User: The target is a protein adenylyltransferase, possibly one domain of it, and the binder is an antibody Fv. I number each chain sequentially from its first residue.

Target: MRRDAALKILREHKQELEGRYGVTRLGIFGSVARDEAAEDSDVDVVVEMAPDLFGRASLKEELETILGAKVDLVRYWRRMNHYLKRRIDMEAHYV

Starting design, heavy chain then light chain: VH: EVKLEESGGGLVQPGRSMKLSCVASGFISSDSAVNWVRQSPEKGLEWIAQIYKEGPDVETYYSDSVKGRFTISRDDSKSSVYLQMKNLRSEDMGIYYCTWLEGLKENWGQGTSVTVSS VL: DVVMTQTPLSLPVSLGDQASISCRSSQSLLSEARINRLHWYLQKPGQSPKLLIHRLSNRASGVPDRFSGSGSGTDFTLKISRVEAEDLGVYFCSQELNGRITFGGGTKLELK

The predicted pose of the binder on its target:
């Protein structure tokens, strides 16, 4: 999936996802964000939201539906794994 | 399907200690919330503690009624969560359930009974 | 702590009736988040509670669509459009705010 296509889809659904899941930030990182993804690559999605395993599982399924691709969903927070946090800080594109 | 089995309950004197176990079968998730909830005729359902895991990160939460006396812990190699209870009181009596949330499914065990009596 | 108050304490019904169970919180569940993290459970006699509805209105897996949850802020409702025998038992609401969980006192759904 192309970076611009992914961002457009997320932007079109952002308000609904904020209301339904309590998301305060929504973005992509990884190969799609670098515009280096193969056609069948997973989409790495980053969100800011409160810890909510029910909500996060539902959000992942909805994102997979609207993007038409497998999604690796990561919650961004201050004390998360430092390697992953640094990667997101360097690569993420937010909508 | 995840099945849960609590154990370690029984009769204990006030002021003593007891350790409860919750063993999950059939699945281990990297992301989960596991709670201890007790039920008594007097207080109904009462949340006690949670151990929350998100990737490598683990956080614990306690109700005010048990903070400082109870400790929740997990051992992923044994698919187990524990509740260490110290300085037990009569108000700690009840059926203790573990709950295990993974994905969109929350499973409850059958409970283990804790009786605090002199 | 947030106190959850359920009404009625007992709800006698005939099979096929519509049933409505109320849960009220002592403070708004919206004050710090846009999402009501209110859940409903059913406990049948001799069994542990089972999740019925999570986050206000989302049915757990295998829960029939005759169950629906609604509400906002401090007032929440569980509705059963057509009561069946397997729906009998005690219903509990619960809330999750600031990492703390509290349960309502329960509503017993029973035959007249």
């Amino acid at each position: 999936m192309r970076r611009d296509a992914a961002l457009k889809i997320l932007r079109e659904h952002k308000q609904e996802l904020e209301g339904r899941y309590g998301v305060t930030r929504l973005g992509i990182f990884g190969s799609v964000a670098r515009d280096e993804a193969a056609e069948d690559s997973d989409v790495d999605v980053v969100v800011e939201m409160a810890p909510d395993l029910f909500g996060r599982a539902s959000l992942k399924e909805e994102l997979e539906t609207i993007l038409g691709a497998k999604v690796d969903l990561v919650r961004y927070w201050r004390r998360m794994n430092h390697y992953l946090k640094r990667r997101i800080d360097m690569e993420a594109h937010y909508v | 399907e995840v099945k849960l089995e609590e154990s370690g309950g029984g009769l204990v004197q006030p002021g003593r200690s007891m350790k409860l176990s919750c063993v999950a079968s059939g699945f281990i998730s990297s992301d989960s919330a596991v709670n201890w909830v007790r039920q008594s005729p007097e207080k109904g359902l009462e949340w006690i503690a949670q151990i929350y895991k998100e990737g490598p990160d683990v956080e614990t939460y306690y109700s005010d009624s048990v903070k400082g006396r109870f400790t929740i812990s997990r051992d992923d190699s044994k698919s187990s969560v524990y509740l260490q209870m110290k300085n037990l009181r009569s108000e700690d009596m009840g059926i203790y359930y573990c709950t295990w949330l993974e994905g969109l499914k929350e499973n409850w065990g059958q409970g283990t009974s804790v009786t605090v009596s002199s | 702590d947030v106190v959850m108050t359920q009404t009625p304490l007992s709800l006698p019904v005939s099979l096929g009736d519509q049933a409505s169970i109320s849960c009220r919180s002592s403070q708004s569940l919206l004050s710090e988040a846009r999402i009501n993290r209110l859940h409903w459970y059913l406990q049948k006699p001799g069994q542990s509670p089972k999740l019925l509805i999570h986050r206000l209105s989302n049915r757990a897996s295998g829960v029939p669509d005759r169950f629906s949850g609604s509400g906002s802020g401090t007032d929440f409702t569980l509705k059963i459009s057509r009561v069946e025998a397997e729906d009998l038992g005690v219903y509990f609401c619960s809330q999750e705010l600031n990492g703390r969980i509290t349960f309502g006192g329960g509503t017993k759904l029973e035959l007249k």

How does this design sit?

Advisor: Structures and outcomes here are all computed, not measured: a structure prediction model's interface score is the basis for judging each change. In the starting pose, the target's Phe54 lies against heavy-chain Leu101 and Leu104 and light-chain Leu51, His54 and Arg55. Beside it, the target's Arg56 pairs with heavy-chain Asp31 and Glu54, and Glu54 also reaches the target's Arg75. Heavy-chain Tyr52 rests on the target's Pro51 and Leu53, and light-chain Arg37 lies by its Asp52. Heavy-chain Asp57 and Glu59 cover its Trp77.

User: Take leucine in place of heavy-chain Ala33, in CDR-H1, together with leucine in place of light-chain His54, at the framework edge.

Advisor: The pair is expected to reduce affinity, so the starting design stays the running best. Ala33 only grazes the target's Leu53, while His54 lies against its Phe54. The new design has no reliably placed interface, so its contacts can't be read. Leucine lacks histidine's aromatic ring, which may matter beside Phe54, but the two substitutions aren't separated.

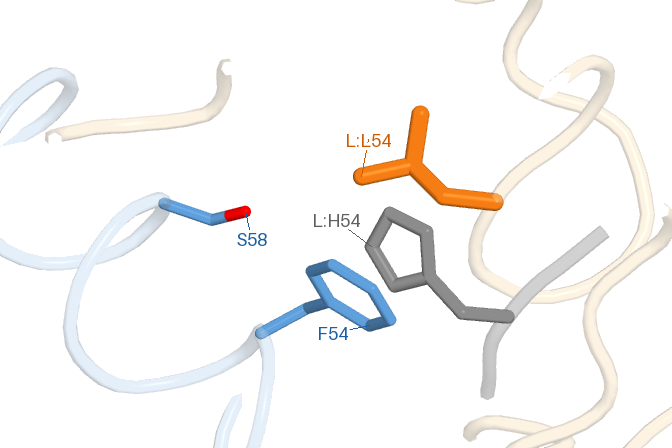
Leucine (orange) in place of light-chain His54 (gray), near the target's Phe54 and Ser58 (blue). Dashes in these pictures mark polar contacts in a single prediction; only those that persist from model to model count as bonds in the text.

User: What about glutamate in place of heavy-chain Leu104, in CDR-H3, with lysine in place of light-chain Arg55, in CDR-L2?

Advisor: This design falls far behind in the prediction and is dropped. Leu104 nestles among the target's Phe54, Ala57 and Ser58; Arg55 covers Phe54 and Gly55 and hydrogen-bonds to Ser58. The model can't settle on a pose for the variant. A likely reason is that glutamate puts charge into a largely greasy contact, though the lysine may contribute too.

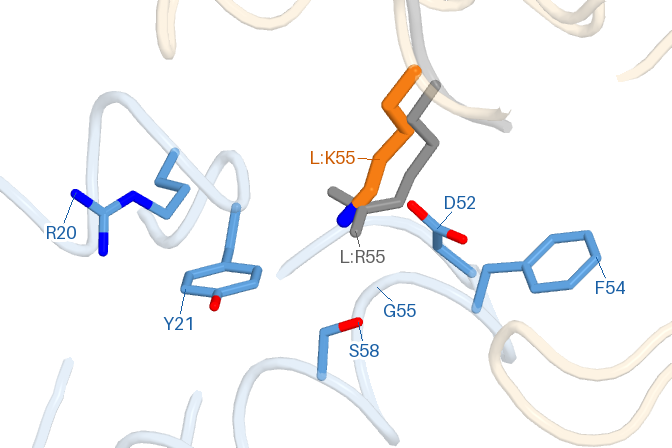
Lysine in place of light-chain Arg55, laid onto the earlier design's pose, near the target's Phe54, Gly55 and Ser58.

User: And threonine in place of heavy-chain Gly103, also in CDR-H3?

Advisor: That substitution is predicted to be harmful, and the running best is unchanged. Gly103 lightly touches the target's Leu53, Phe54 and Ala57. With threonine, the predicted interface loses its certainty. Threonine adds bulk where glycine has no side chain, so crowding is a reasonable inference.

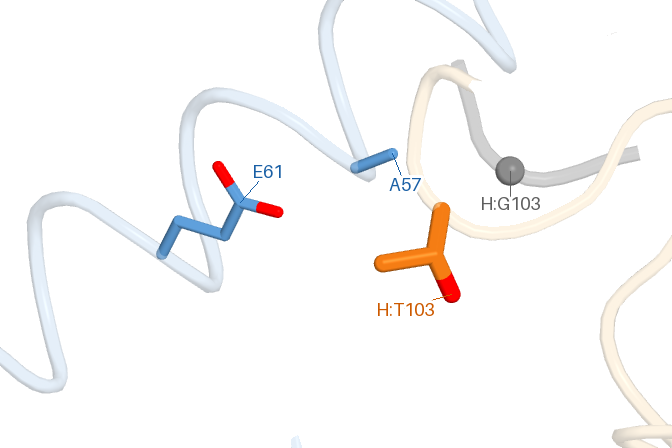
Threonine in place of heavy-chain Gly103, near the target's Ala57 and Glu61.

User: Consider glutamate in place of heavy-chain Ser32, in CDR-H1.

Advisor: It comes out behind in the prediction, so Ser32 stays. Serine makes only slight contact with the target's Leu53, and the glutamate design gives no dependable pose to compare. Glutamate is larger and charged, and Leu53 offers it no partner, which probably counts against it.

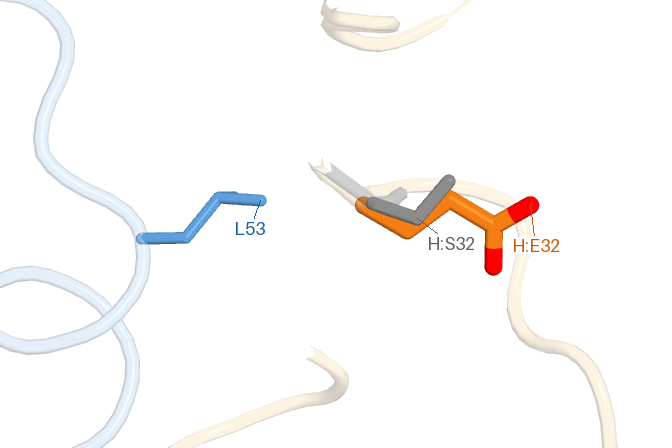
Glutamate in place of heavy-chain Ser32, laid onto the earlier design's pose, near the target's Leu53.

User: Now valine in place of heavy-chain Ala33 and phenylalanine in place of heavy-chain Leu104.

Advisor: Affinity is expected to drop with this pair, and neither substitution is kept. Ala33 sits at the edge of the target's Leu53, and Leu104 fills the space by Phe54, Ala57 and Ser58. The variant's placement is too uncertain to show new contacts. Both replacements are greasy but bigger, so lack of room is a possible cause; which one matters is unknown.

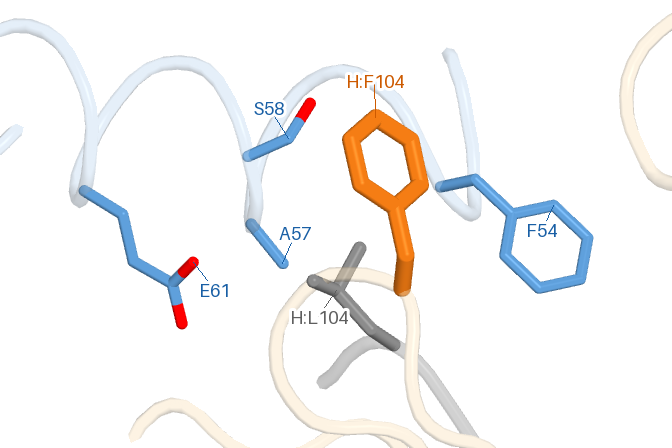
Phenylalanine in place of heavy-chain Leu104, near the target's Phe54, Ala57, Ser58 and Glu61.

User: Try glutamate in place of heavy-chain Tyr52, in CDR-H2, with leucine in place of light-chain Arg37, in CDR-L1.

Advisor: The pair is expected to enhance affinity and becomes the running best. Tyr52 leaves Pro51 and Leu53, and Glu52 forms a salt bridge with the target's Arg56. Leu37 still lies on Asp52 but loses arginine's hydrogen bond to the backbone of Pro51. The pose shifts: heavy-chain Asp31 trades Arg56 for Lys60, heavy-chain Glu54 lets go of Arg75, and light-chain Glu96 now packs on Asp52 and hydrogen-bonds to the backbone of Leu53. The new opposite-charge pairing at Arg56 plausibly helps, but the credit can't be divided.

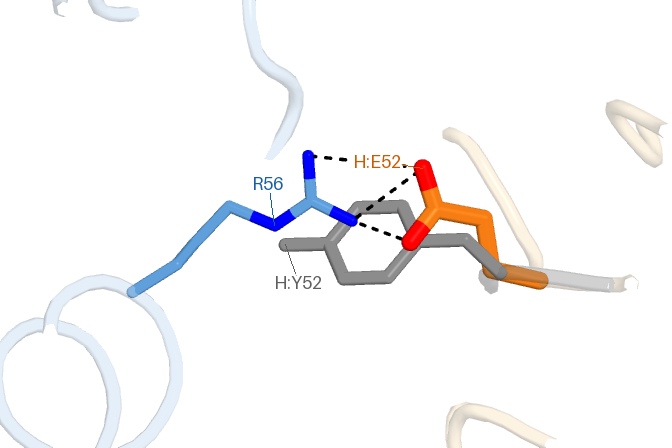
Glutamate in place of heavy-chain Tyr52, near the target's Arg56, with the old binder laid onto the new pose.

User: On that design, how about phenylalanine in place of heavy-chain Pro56, in CDR-H2, and leucine in place of light-chain Arg55?

Advisor: A large loss is predicted, and both are discarded. Pro56 has no steady contact with the target, whereas Arg55 lies over its Phe54 and Gly55. The variant's interface can't be placed with confidence. Leucine gives up arginine's length and charge, which may hurt, but the bulky phenylalanine could equally be at fault.

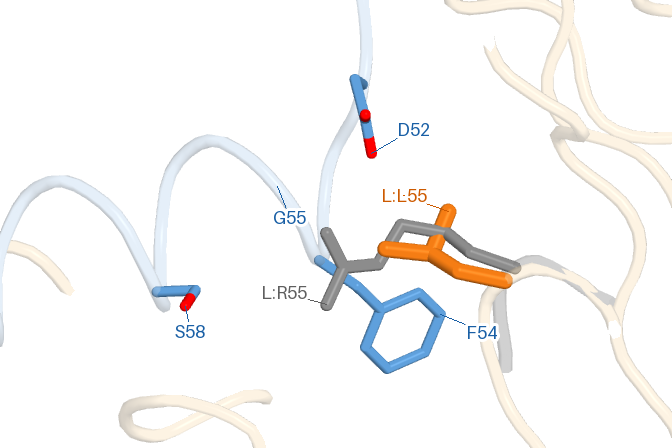
Leucine in place of light-chain Arg55, laid onto the earlier design's pose, near the target's Asp52, Phe54, Gly55 and Ser58.

User: Next, isoleucine in place of light-chain His54, on its own.

Advisor: This one is predicted to be harmful, so His54 remains. Isoleucine still packs on the target's Phe54, but neighboring light-chain Arg55 loses its own contact with that ring. As with leucine earlier, an aliphatic side chain lacks histidine's ring and polarity, a plausible weakness here.

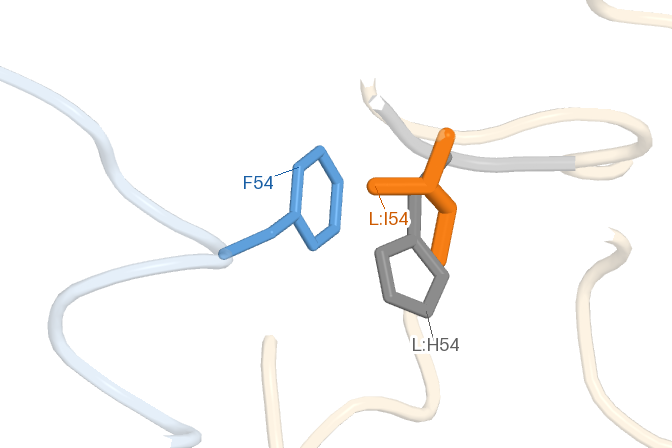
Isoleucine in place of light-chain His54, near the target's Phe54.

User: What of arginine in place of heavy-chain Asp31, in CDR-H1, and arginine in place of light-chain Glu96, in CDR-L3?

Advisor: The design comes out far behind in the prediction and isn't carried forward. Asp31 pairs with the target's Lys60, despite having Asp72 close by. Glu96 sits near Asp52, a like charge, yet packs there and on Leu53 and hydrogen-bonds to Leu53's backbone. No trustworthy pose replaces these contacts. Arginine at 31 would probably repel Lys60, though the effects of the two substitutions are mixed.

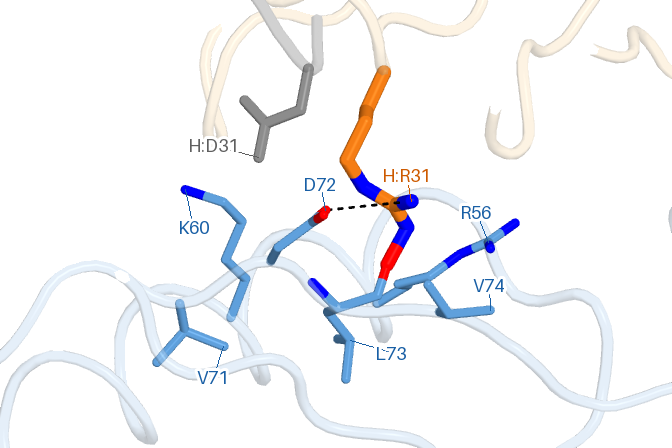
Arginine in place of heavy-chain Asp31, near the target's Arg56, Lys60 and Asp72.

User: Then arginine in place of light-chain Leu37, restoring the starting residue, plus leucine in place of light-chain Arg100, in CDR-L3.

Advisor: Together they are expected to enhance affinity, and this design is the new running best. Arg37 keeps the packing on the target's Asp52 and adds a salt bridge to it. Position 100 has no steady target contact before or after. Elsewhere, heavy-chain Glu52 now packs on Arg56 and heavy-chain Tyr61 on Pro51. Opposite charges at Asp52 offer a sensible explanation, without ruling out a share for Leu100.

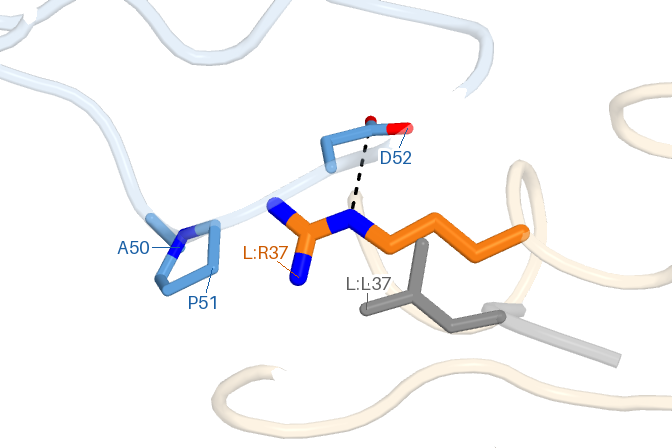
Arginine in place of light-chain Leu37, near the target's Ala50, Pro51 and Asp52.

User: Suppose serine goes in place of heavy-chain Glu52 and aspartate in place of heavy-chain Glu59, both in CDR-H2.

Advisor: Affinity is expected to fall sharply, so both glutamates stay. Glu52 loses its salt bridge and packing with the target's Arg56, and Glu59 loses its salt bridge with Arg75 and its contact with Trp77. Neither replacement touches the target steadily. Heavy-chain Tyr61 also leaves Pro51, while the backbone of Leu104 gains a hydrogen bond to Glu61. Both new side chains are shorter, so lost reach is the likely problem.

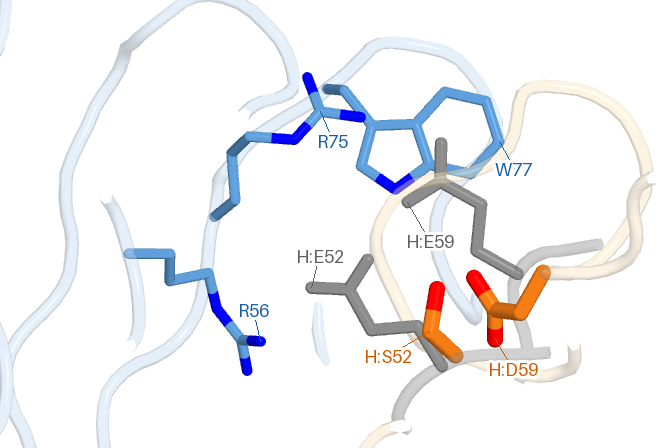
Aspartate in place of heavy-chain Glu59 and serine in place of heavy-chain Glu52, near the target's Arg56, Arg75 and Trp77.

User: Here's alanine in place of heavy-chain Leu104 with tyrosine in place of light-chain Asn36, in CDR-L1.

Advisor: Strongly harmful, according to the prediction; the running best holds. Leu104 packs on the target's Phe54, Ala57, Ser58 and Glu61, while Asn36 merely brushes Arg20. The variant has no firm pose. Alanine leaves much less greasy surface to cover Phe54, a probable cost, though tyrosine's part is unknown.

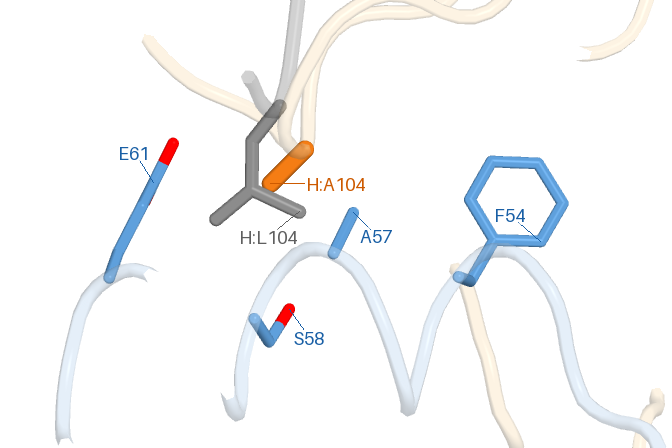
Alanine in place of heavy-chain Leu104, near the target's Phe54, Ala57, Ser58 and Glu61.

User: And serine in place of heavy-chain Glu54, in CDR-H2?

Advisor: This single substitution is predicted to be helpful and is carried forward. Glu54 has a salt bridge with the target's Arg56 and a hydrogen bond to the backbone of Arg75; Ser54 keeps only a hydrogen bond to Arg56. Light-chain Ala33 gains packing on Gly22. On paper the site loses contacts, so they don't explain the gain.

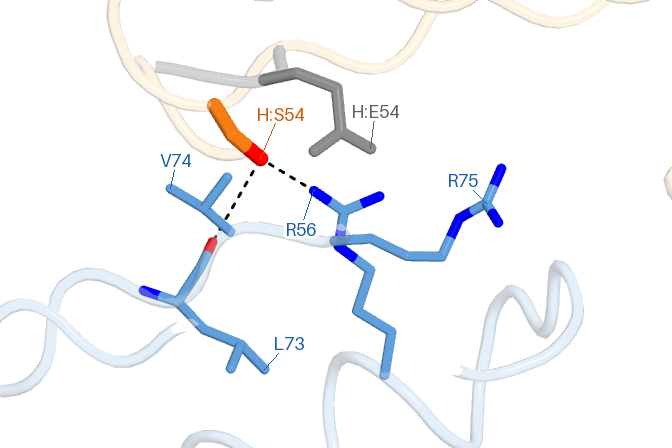
Serine in place of heavy-chain Glu54, near the target's Arg56, Leu73, Val74 and Arg75.

User: From there, aspartate in place of heavy-chain Ser54 and serine in place of light-chain Glu96.

Advisor: The pair lands far behind in the prediction and is rejected. Asp54 actually gains contacts: a salt bridge with the target's Arg56, packing on Arg56 and Arg75, and a hydrogen bond to Arg75's backbone. Ser96, however, loses everything Glu96 holds at Asp52 and Leu53. Heavy-chain Glu52 and Tyr61 also lose packing on Arg56 and Pro51. The shorter serine at 96 is a reasonable suspect, but not an isolated one.

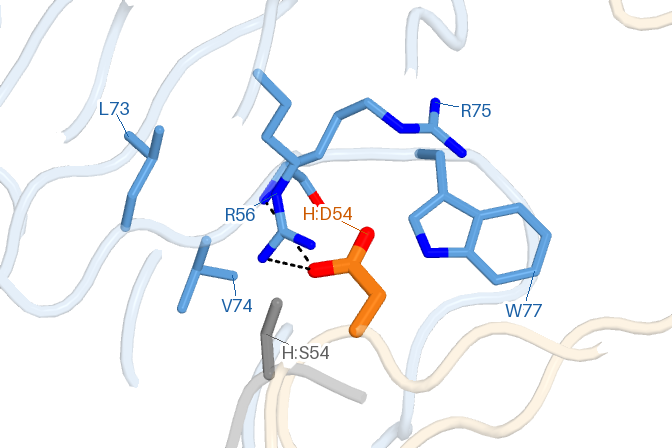
Aspartate in place of heavy-chain Ser54, near the target's Arg56, Arg75 and Trp77.

User: How does isoleucine in place of heavy-chain Ser54 fare?

Advisor: It is expected to reduce affinity greatly, so Ser54 stays. The hydrogen bond to the target's Arg56 gives way to packing on Val74. Heavy-chain Glu59 swaps its salt bridge with Arg75 for a hydrogen bond to Asn81's backbone, Tyr61 moves from Pro51 to Trp77, and Glu52 no longer packs on Arg56. A greasy side chain can't hydrogen-bond to arginine, which likely contributes.

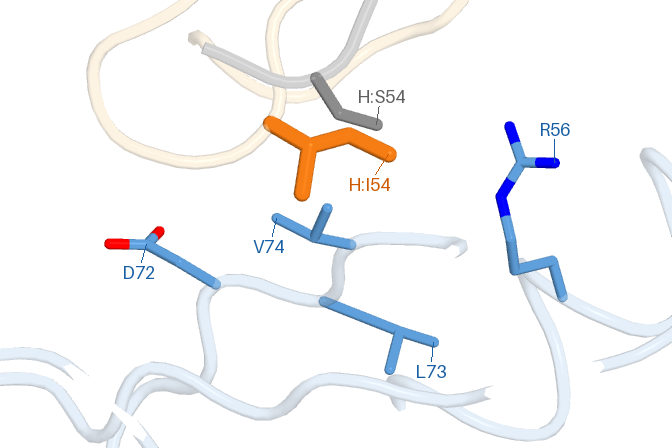
Isoleucine in place of heavy-chain Ser54, near the target's Arg56, Asp72, Leu73 and Val74.

User: Look at isoleucine in place of heavy-chain Gln50, in CDR-H2, with tyrosine in place of light-chain His39, in CDR-L1.

Advisor: A steep drop is predicted, and neither is kept. Yet Ile50 packs on the target's Leu53, which Gln50 barely meets, and Tyr39 stays on Phe54 as His39 does. Heavy-chain Lys53 even gains a backbone hydrogen bond to Arg56. The visible losses are Glu52's packing on Arg56 and Tyr61's on Pro51, which hardly account for so large a drop.

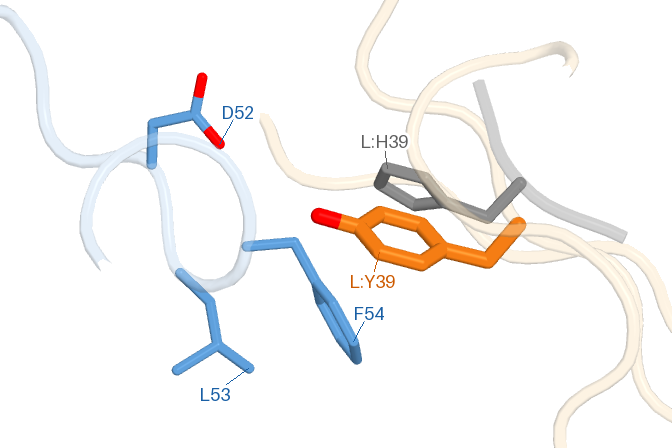
Tyrosine in place of light-chain His39, near the target's Asp52, Leu53 and Phe54.

User: Now arginine in place of heavy-chain Glu52.

Advisor: It comes out ahead in the prediction and replaces the running best. Glu52's salt bridge with the target's Arg56 is gone, and Arg52 sits near that like charge. In exchange, it hydrogen-bonds to the backbone of Asp52 and Leu53 and packs on Leu53 and Arg56. Ser54 gains a hydrogen bond to Arg75's backbone, while light-chain Ala33 leaves Gly22. The new hydrogen bonds probably outweigh the repulsion.

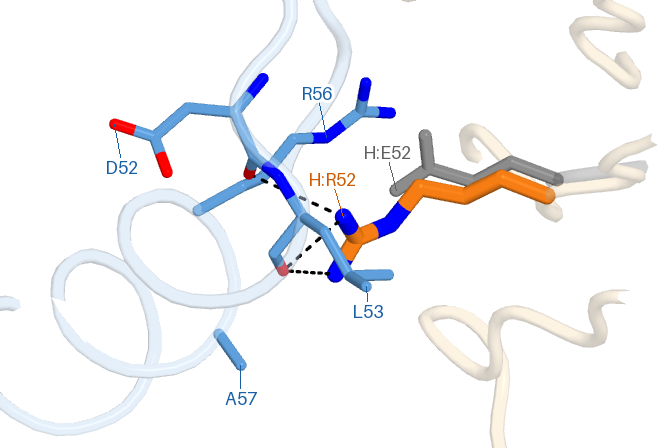
Arginine in place of heavy-chain Glu52, near the target's Asp52, Leu53, Arg56 and Ala57.

User: Which design is the overall best?

Advisor: This last one, predicted to be far better than the start. It carries heavy-chain Arg52 and Ser54 and light-chain Leu100, with light-chain Arg37 back as it began.

Best design, heavy chain then light chain: VH: EVKLEESGGGLVQPGRSMKLSCVASGFISSDSAVNWVRQSPEKGLEWIAQIRKSGPDVETYYSDSVKGRFTISRDDSKSSVYLQMKNLRSEDMGIYYCTWLEGLKENWGQGTSVTVSS VL: DVVMTQTPLSLPVSLGDQASISCRSSQSLLSEARINRLHWYLQKPGQSPKLLIHRLSNRASGVPDRFSGSGSGTDFTLKISRVEAEDLGVYFCSQELNGLITFGGGTKLELK

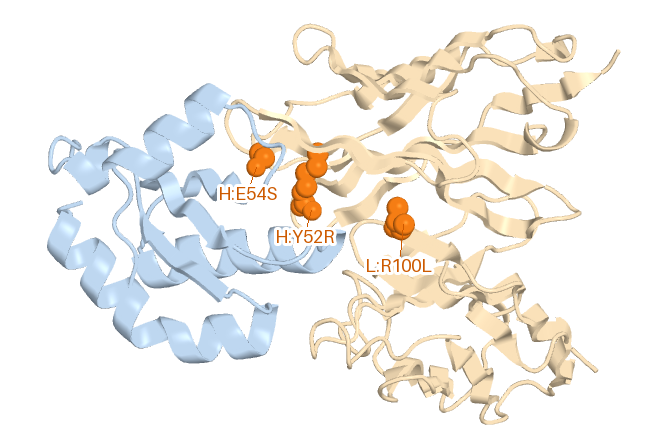
The whole final complex, target in pale blue and binder in pale orange, with side chains that differ from the start as orange spheres.

User: So what does this target want from a binder?

Advisor: The predictions favor a snug, greasy cover over the target's Phe54, ringed by polar and charged contacts. Heavy-chain Leu104 is best left as leucine: designs with glutamate, phenylalanine or alanine there all fall behind, though each has a second substitution. Light-chain His54 is favored over isoleucine, and probably over leucine. Light-chain Arg55 also looks worth keeping, on paired evidence.

Around the target's Arg56 and Arg75, detail matters more than charge alone. Heavy-chain position 52 favors a long side chain that can bond, with arginine ahead of glutamate; serine there fails alongside a second change. Position 54 favors small, polar serine over glutamate and isoleucine, while aspartate is tested only in a pair. Glu59 reaches Arg56, Arg75 and Trp77 in the final pose, and shortening it looks risky.

At the edges, an acid at heavy-chain 31 suits Lys60, and arginine at light-chain 37 suits Asp52. Light-chain Glu96 seems valuable despite its like charge near Asp52. Avoid bulk at heavy-chain Gly103 and glutamate at Ser32. Above all, don't just count contacts: some predicted losers gain them, and one predicted winner gives them up.